Researcher: The target is a putative transcriptional regulator: MKKRASDSTGLGVLMVDVKQAAAMCNIGVSTVWKLVKNGKFPKPIAFTPKCVRWKRSDIVEWVKTLSTNDTSAA

The starting antibody Fv, numbered sequentially along each chain, is: VH: EVQLQQSGPELVQPGASVKISCKTSGYNFDRGLIHWVKQSHGKSLEWIGGILIELDEKSYKQSFKDKATLTVDKSSSTAYMELNSLTSEDSAVYYCATILYRYWGQGTLVTVSA VL: DILLTQSPAILSVSPGERVSFSCRASQSVDFILHWFQQRINGSPRLLIEYATELNSGIPSRFSGSGSGTDFTLTINSVESEDIADYYCQQTYSGTPTFGSGTKLEIK

Structure prediction before any mutation:
Amino acid sequence: MKKRASDSTGLGVLMVDVKQAAAMCNIGVSTVWKLVKNGKFPKPIAFTPKCVRWKRSDIVEWVKTLSTNDTSAA
Amino acid sequence: EVQLQQSGPELVQPGASVKISCKTSGYNFDRGLIHWVKQSHGKSLEWIGGILIELDEKSYKQSFKDKATLTVDKSSSTAYMELNSLTSEDSAVYYCATILYRYWGQGTLVTVSA
Amino acid sequence: DILLTQSPAILSVSPGERVSFSCRASQSVDFILHWFQQRINGSPRLLIEYATELNSGIPSRFSGSGSGTDFTLTINSVESEDIADYYCQQTYSGTPTFGSGTKLEIK
Repeated sequence: MKKRASDSTGLGVLMVDVKQAAAMCNIGVSTVWKLVKNGKFPKPIAFTPKCVRWKRSDIVEWVKTLSTNDTSAA
Repeated sequence: EVQLQQSGPELVQPGASVKISCKTSGYNFDRGLIHWVKQSHGKSLEWIGGILIELDEKSYKQSFKDKATLTVDKSSSTAYMELNSLTSEDSAVYYCATILYRYWGQGTLVTVSA
Repeated sequence: DILLTQSPAILSVSPGERVSFSCRASQSVDFILHWFQQRINGSPRLLIEYATELNSGIPSRFSGSGSGTDFTLTINSVESEDIADYYCQQTYSGTPTFGSGTKLEIK
């Protein structure tokens, strides 16, 4: 299931599916799942077993943490 | 601070190869994704490819698949791009970039003499 | 490949004026469109990511808008240091592409 949360207030997209998350990071969908499995990507939110999403802000923040010098791998 | 230091300019003959280095510091290289970008004189930027170091996953723009080879040396935190069979159309400035294009090298000028 | 068409090729404005740069994609890139500045002899500098998000350290006079196929970069009061080439980039597809660029000149 690939439904996104609707923002009826016009505040923009707050939740992203795996295709959008992959595109935001310039990597493939299978790569996202590999990184999730290895604990190297933000944890998704499972609305149902078949409907998995990320906060858009968590993806952006995760990218910013990659610039951390001492690699406290999160 | 994150820094990317590229190797110096290259003047080469047609048919030769060149290997450009991109030495990084100030972040966790092993978790990085390094992009390579071409800019011909007076023209726009063109993505060549990238390497996700943690998984050793490489991707290339189709037109560069037989032209460019991306490698890394984790022990020196250095990424490399080799360009083969050079022609005058390969004369350009080549950049490396990381952390989704937030940090860029200074560029490496490659000039292929006709 | 997704073609990004930037218009016009050259913008010439006076200091303090508001200026807008247009980027149109050949197909939807959702919100995954970024803007870069490149000063003469410089490397590209990320200004706006994901259509609207200002990168750290970028002056607030820069802003971005749009989604889908039509995107705009705006400088609300141009300064002399803004003389540069400006590029849009999409990373929505597996092959990132850049627009042809718009040169900003200050009268």

Modeller: All structures here, and all verdicts on whether a change helps or harms binding, are computed rather than measured.

Researcher: What does heavy-chain G26N+I99L do? G26 grazes target S67, T68 and N69, while I99, in CDR-H3, rests against L66 and S67.

Modeller: It is predicted to impair binding. N26 forms a backbone hydrogen bond with target N69, and L99 meets V63 and L66 but leaves S67. These contacts don't explain the loss, and the starting design stays.

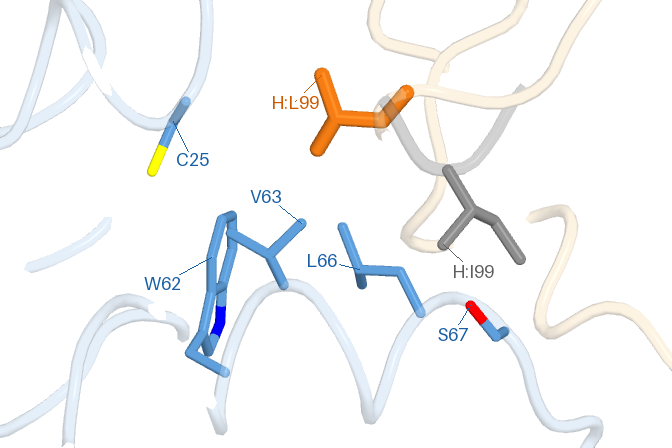
Heavy-chain I99L near target V63, L66 and S67, with the old side chain gray, the new one orange and target residues blue. Here and below, any dashes link polar atoms that lie close in one sampled model; some don't hold up in repeat predictions, and the text doesn't count them.

Researcher: And heavy-chain L52F + light-chain Y50S? L52 brushes target I27 and T31. Y50, in CDR-L2, lies against M24 and V60 and hydrogen-bonds to the M24 backbone.

Modeller: This mutant is predicted to destabilize the complex. F52 reaches target T31 and L35, but S50 keeps only the position's backbone bond to R56. Serine is probably too short to replace tyrosine's ring and hydroxyl.

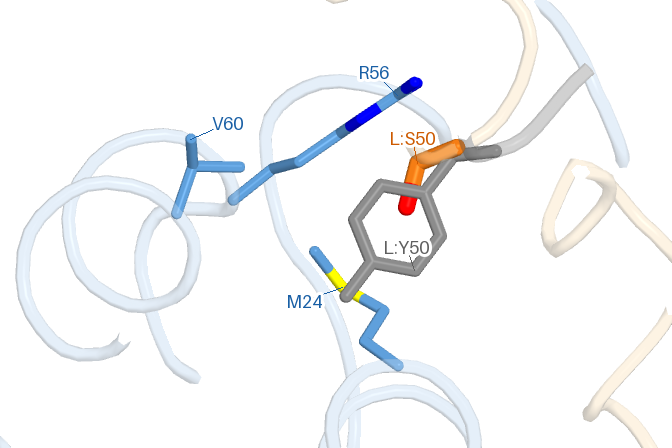
Light-chain Y50S with target M24, R56 and V60.

Researcher: What about heavy-chain Y27V+Y103F? Y27 contacts target S67, which Y103 only skims.

Modeller: Predicted binding is essentially unchanged, so neither change is kept. V27 still meets S67, and F103 has no lasting target contact. Neither tyrosine seems essential in this design.

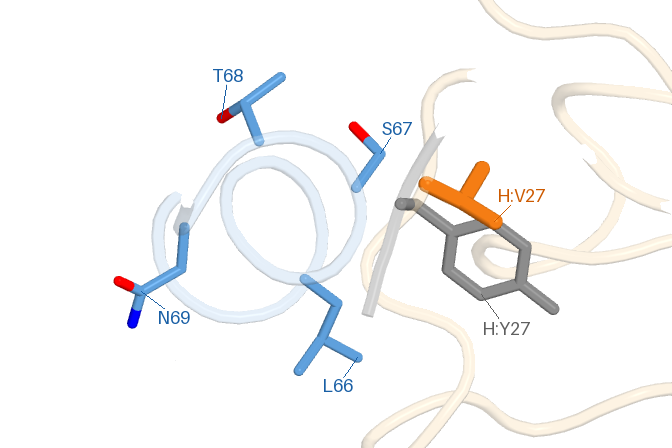
Heavy-chain Y27V beside target L66 to N69.

Researcher: Next is heavy-chain G26L+E54Q. G26, in CDR-H1, lightly touches target S67 to N69, and E54, in CDR-H2, lies against K40.

Modeller: The pair is predicted to improve binding greatly, giving the best design so far. L26 settles against target S67, and Q54 keeps the K40 contact without the charge. Heavy-chain V2 gains T68 and N69, while E1 makes a backbone bond to N69. A closer fit along this target segment may explain the gain, though either change could contribute.

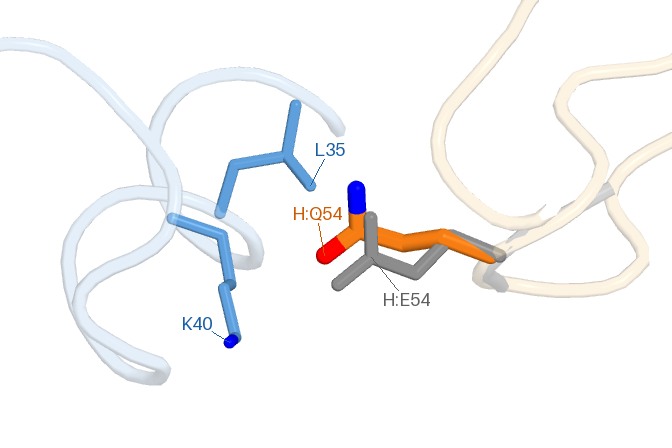
Heavy-chain E54Q with target L35 and K40.

Researcher: On that design, how does heavy-chain L55P + light-chain Y50A fare? L55 touches target K34 and L35, and Y50 holds M24 and V60.

Modeller: It is predicted to destabilize the complex severely, and no reliable bound arrangement emerges. Alanine removes the ring and hydroxyl, while proline may distort CDR-H2.

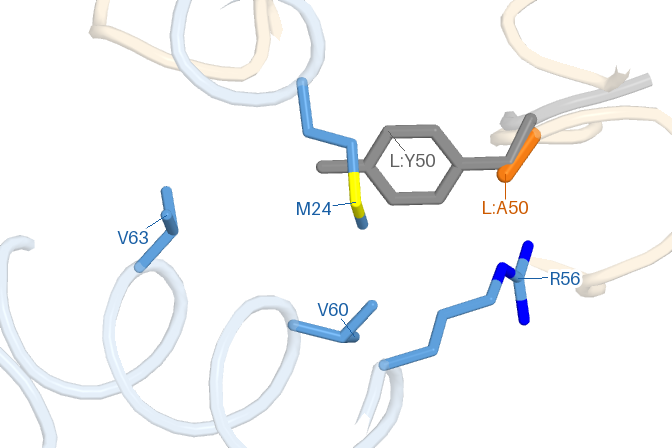
Light-chain Y50A with target M24, R56, V60 and V63.

Researcher: Consider heavy-chain R31L+I99Y. Both original residues touch target L66, and I99 also meets V63.

Modeller: The changes are predicted to impair binding. Both retain L66, but Y99 trades V63 for K64, and heavy-chain E1 and V2 lose their hold on the target's T68–N69 stretch. The bulkier ring may displace that segment.

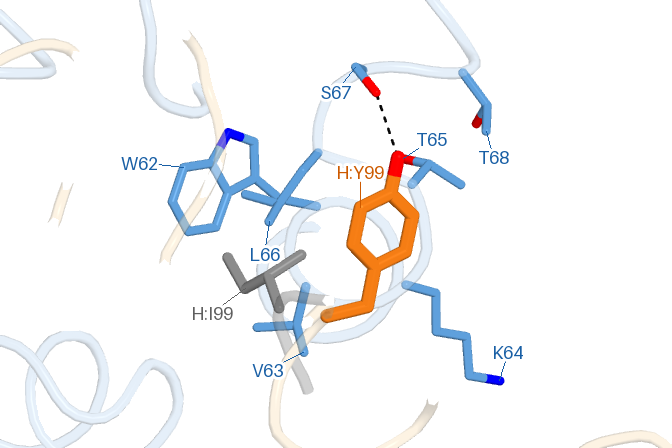
Heavy-chain I99Y beside target W62 to T68.

Researcher: What happens with heavy-chain L100P + light-chain Y50F? L100 sits against target V63, and Y50 contacts V60 and hydrogen-bonds to the M24 backbone.

Modeller: Binding is predicted to be badly impaired. P100 still touches V63. F50 stays against M24 but loses V60 and, lacking a hydroxyl, the hydrogen bond. That bond may matter, although proline could also strain CDR-H3.

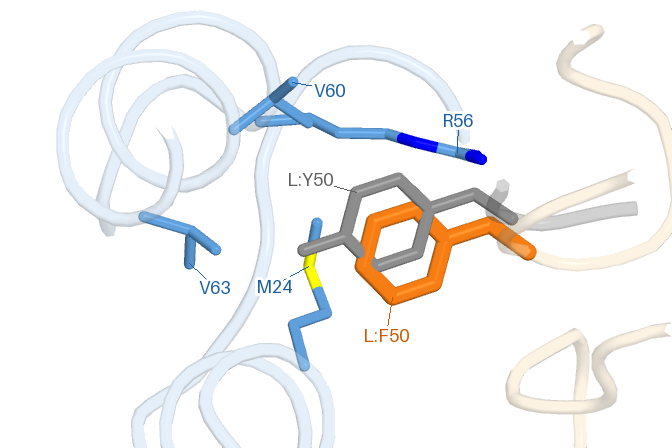
Light-chain Y50F with target M24, R56, V60 and V63.

Researcher: And heavy-chain Y103R + light-chain G94S? Y103 now leans on target S67, while G94, in CDR-L3, makes no persistent contact.

Modeller: This is predicted to stabilize the complex and becomes the best design so far. R103 only brushes S67, and S94 stays clear of the target. Heavy-chain S25 and Y27 gain backbone bonds to target N69, and T98 meets S67, though other nearby contacts disappear. The benefit is probably indirect.

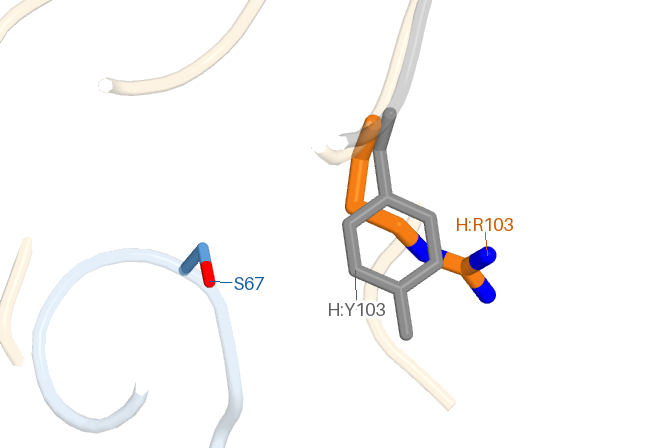
Heavy-chain Y103R near target S67.

Researcher: Building on that, what of heavy-chain L26F+E57S? L26 contacts target S67. E57, in CDR-H2, hydrogen-bonds to T31 and forms a salt bridge with K34.

Modeller: The mutant is predicted to impair binding sharply. F26 shifts to target L66, and S57 loses steady contact altogether. Short, neutral serine cannot replace the salt bridge, a likely part of the cost.

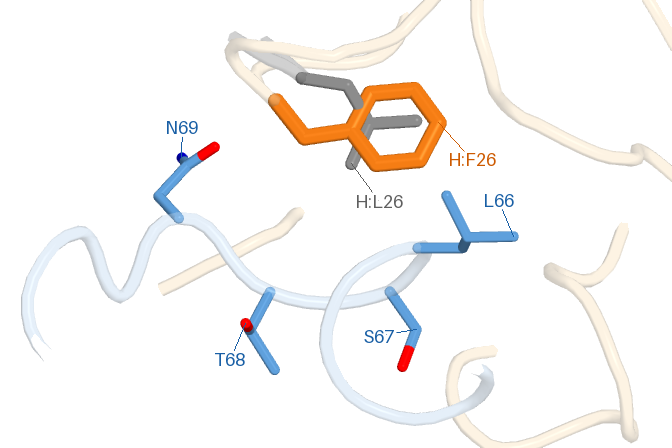
Heavy-chain L26F beside target L66 to N69.

Researcher: How about heavy-chain I99K + light-chain Y50M? I99 nestles against target W62, V63 and L66, and Y50 against M24 and V60.

Modeller: The complex is predicted to be strongly destabilized, and the antibody cannot be placed with confidence. Lysine would bring charge into a hydrophobic patch, and methionine lacks tyrosine's ring and hydroxyl. Either could be responsible.

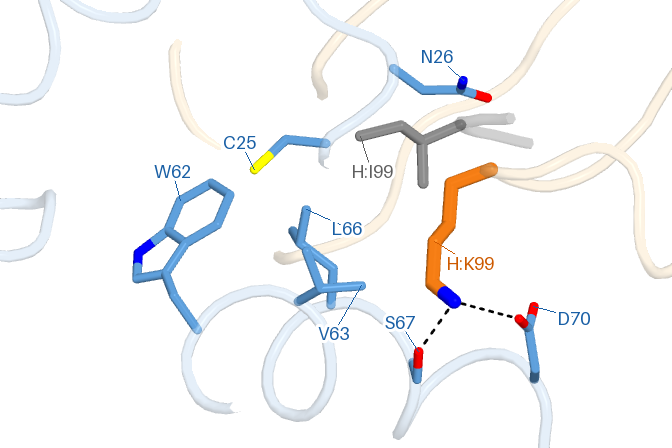
Heavy-chain I99K with target residues including W62, V63 and L66.

Researcher: Take heavy-chain L26G+R102K. L26 touches target S67, while R102, in CDR-H3, lies along K64 and hydrogen-bonds to S67.

Modeller: Together they are predicted to impair binding heavily. G26 makes a backbone bond to target N69, but heavy-chain V2 and S25 lose their N69 contacts, and K102 only grazes V63 and S67. Both changes plausibly loosen the grip around S67.

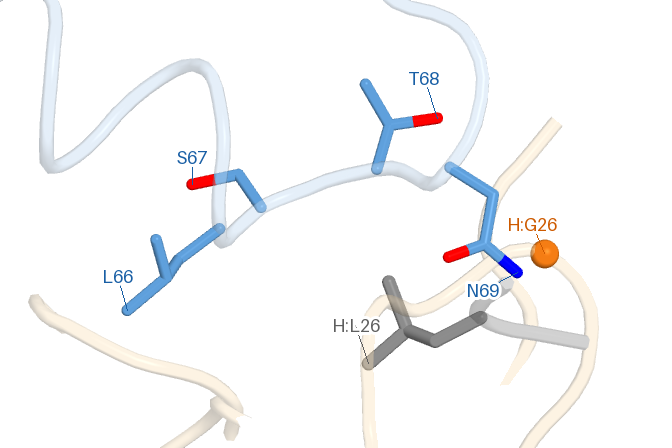
Heavy-chain L26G beside target L66 to N69.

Researcher: What does heavy-chain R31F+T98N do? R31 now sits against the like-charged target K40, and T98 touches S67.

Modeller: It is predicted to destabilize the complex greatly, leaving no trustworthy bound structure. Removing a possible charge repulsion evidently isn't enough, and the cause is unclear.

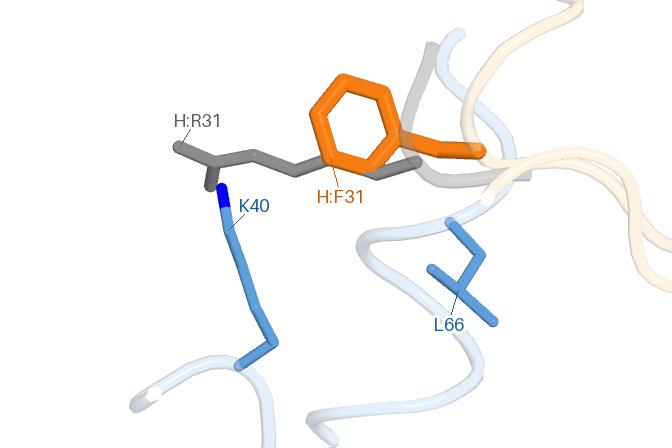
Heavy-chain R31F with target K40 and L66.

Researcher: And heavy-chain L33Y+R102Y? L33, in CDR-H1, skims target C25, N26 and I27. R102 contacts K64 and hydrogen-bonds to S67.

Modeller: These changes are predicted to impair binding. Y33 reaches target I27, and Y102 touches S67 without the hydrogen bond, although heavy-chain T98 gains one there. Heavy-chain Y101 loses its bond to target N26, as does light-chain Y92 to K19. The added rings may push those partners out of alignment.

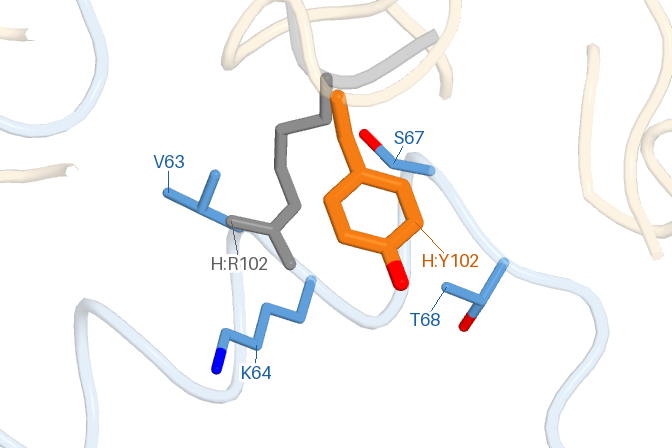
Heavy-chain R102Y with target V63, K64, S67 and T68.

Researcher: What about heavy-chain L100N+R102H? L100 rests on target V63, and R102 meets K64 and bonds to S67.

Modeller: The pair is predicted to improve binding, making it the best design so far. N100 keeps V63 and adds a hydrogen bond to the target's M24 backbone. H102 leaves K64 but preserves the S67 bond, which lysine and tyrosine did not. Compact polar side chains seem to suit these sites, though their contributions can't be separated.

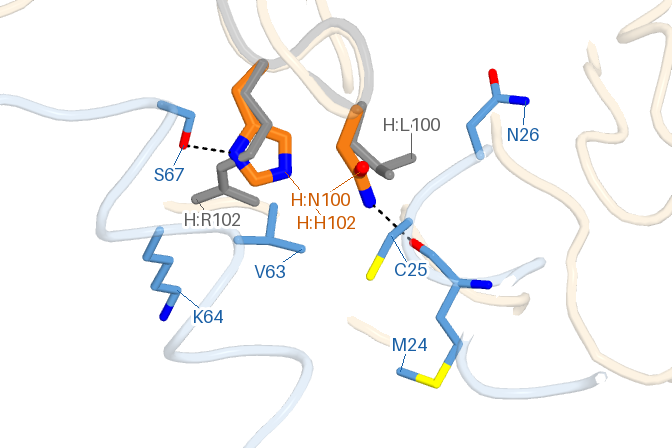
Heavy-chain L100N+R102H with target residues including M24, V63 and S67.

Researcher: From there, how does heavy-chain L52V + light-chain T91D fare? L52 brushes target T31 and L35, and T91, in CDR-L3, touches N26.

Modeller: It is predicted to destabilize the complex. V52 meets T31 and D91 still touches N26, but heavy-chain Y101 loses its hydrogen bond to that target residue. The new charge may disturb the polar arrangement there.

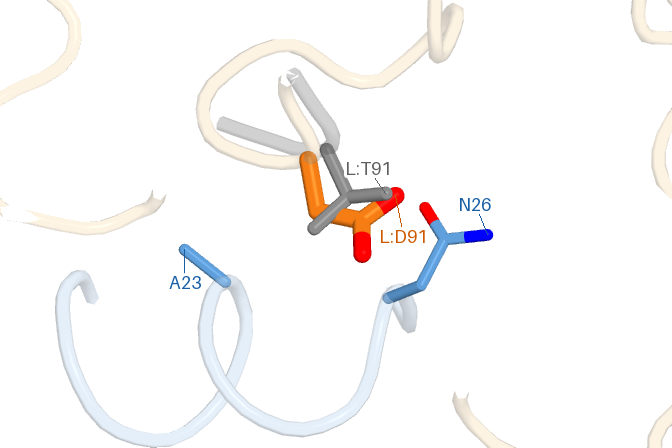
Light-chain T91D with target A23 and N26.

Researcher: Which design is best overall?

Modeller: The one carrying heavy-chain G26L+E54Q+L100N+R102H+Y103R and light-chain G94S. It is predicted to bind far better than the start, with a confidently modelled interface: VH: EVQLQQSGPELVQPGASVKISCKTSLYNFDRGLIHWVKQSHGKSLEWIGGILIQLDEKSYKQSFKDKATLTVDKSSSTAYMELNSLTSEDSAVYYCATINYHRWGQGTLVTVSA VL: DILLTQSPAILSVSPGERVSFSCRASQSVDFILHWFQQRINGSPRLLIEYATELNSGIPSRFSGSGSGTDFTLTINSVESEDIADYYCQQTYSSTPTFGSGTKLEIK

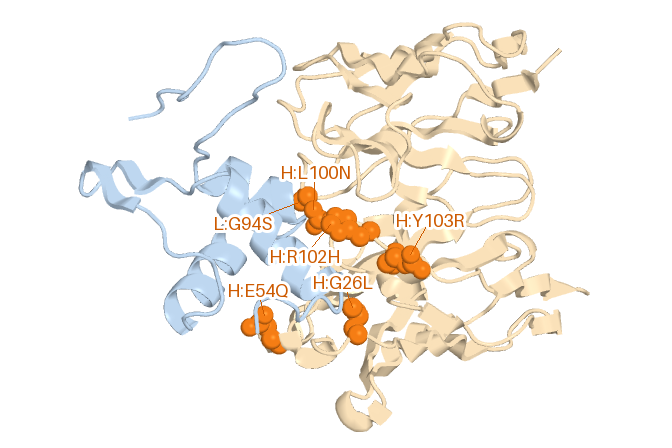
The final complex, with the target pale blue, the antibody pale orange and side chains that differ from the start as orange spheres.

Researcher: What does this target want from a binder?

Modeller: The predictions favor hydrophobic contacts secured by well-placed polar groups, though paired changes make individual preferences inferences. On the light chain, they favor Y50, offering a ring and hydroxyl to target M24, with nonpolar F31 and I32 alongside. Acidic E53 pairs with target R56, and neutral T91 sits beside N26.

On the heavy chain, they favor aliphatic I99 against target W62 and L66, L26 against S67, and L55 against K34 and L35, with backbone bonds from S25 and Y27 to target N69. Hydrogen bonds run from N100 to the target's M24 backbone, Y101 to N26 and H102 to S67, while acidic E57 engages T31 and K34.

They argue against replacing light-chain Y50 or putting a charge at light-chain 91. On the heavy chain, they discourage proline at 55 or 100, charge or extra bulk at 99, shortening E57, and changes that cost Y101 its bond to target N26.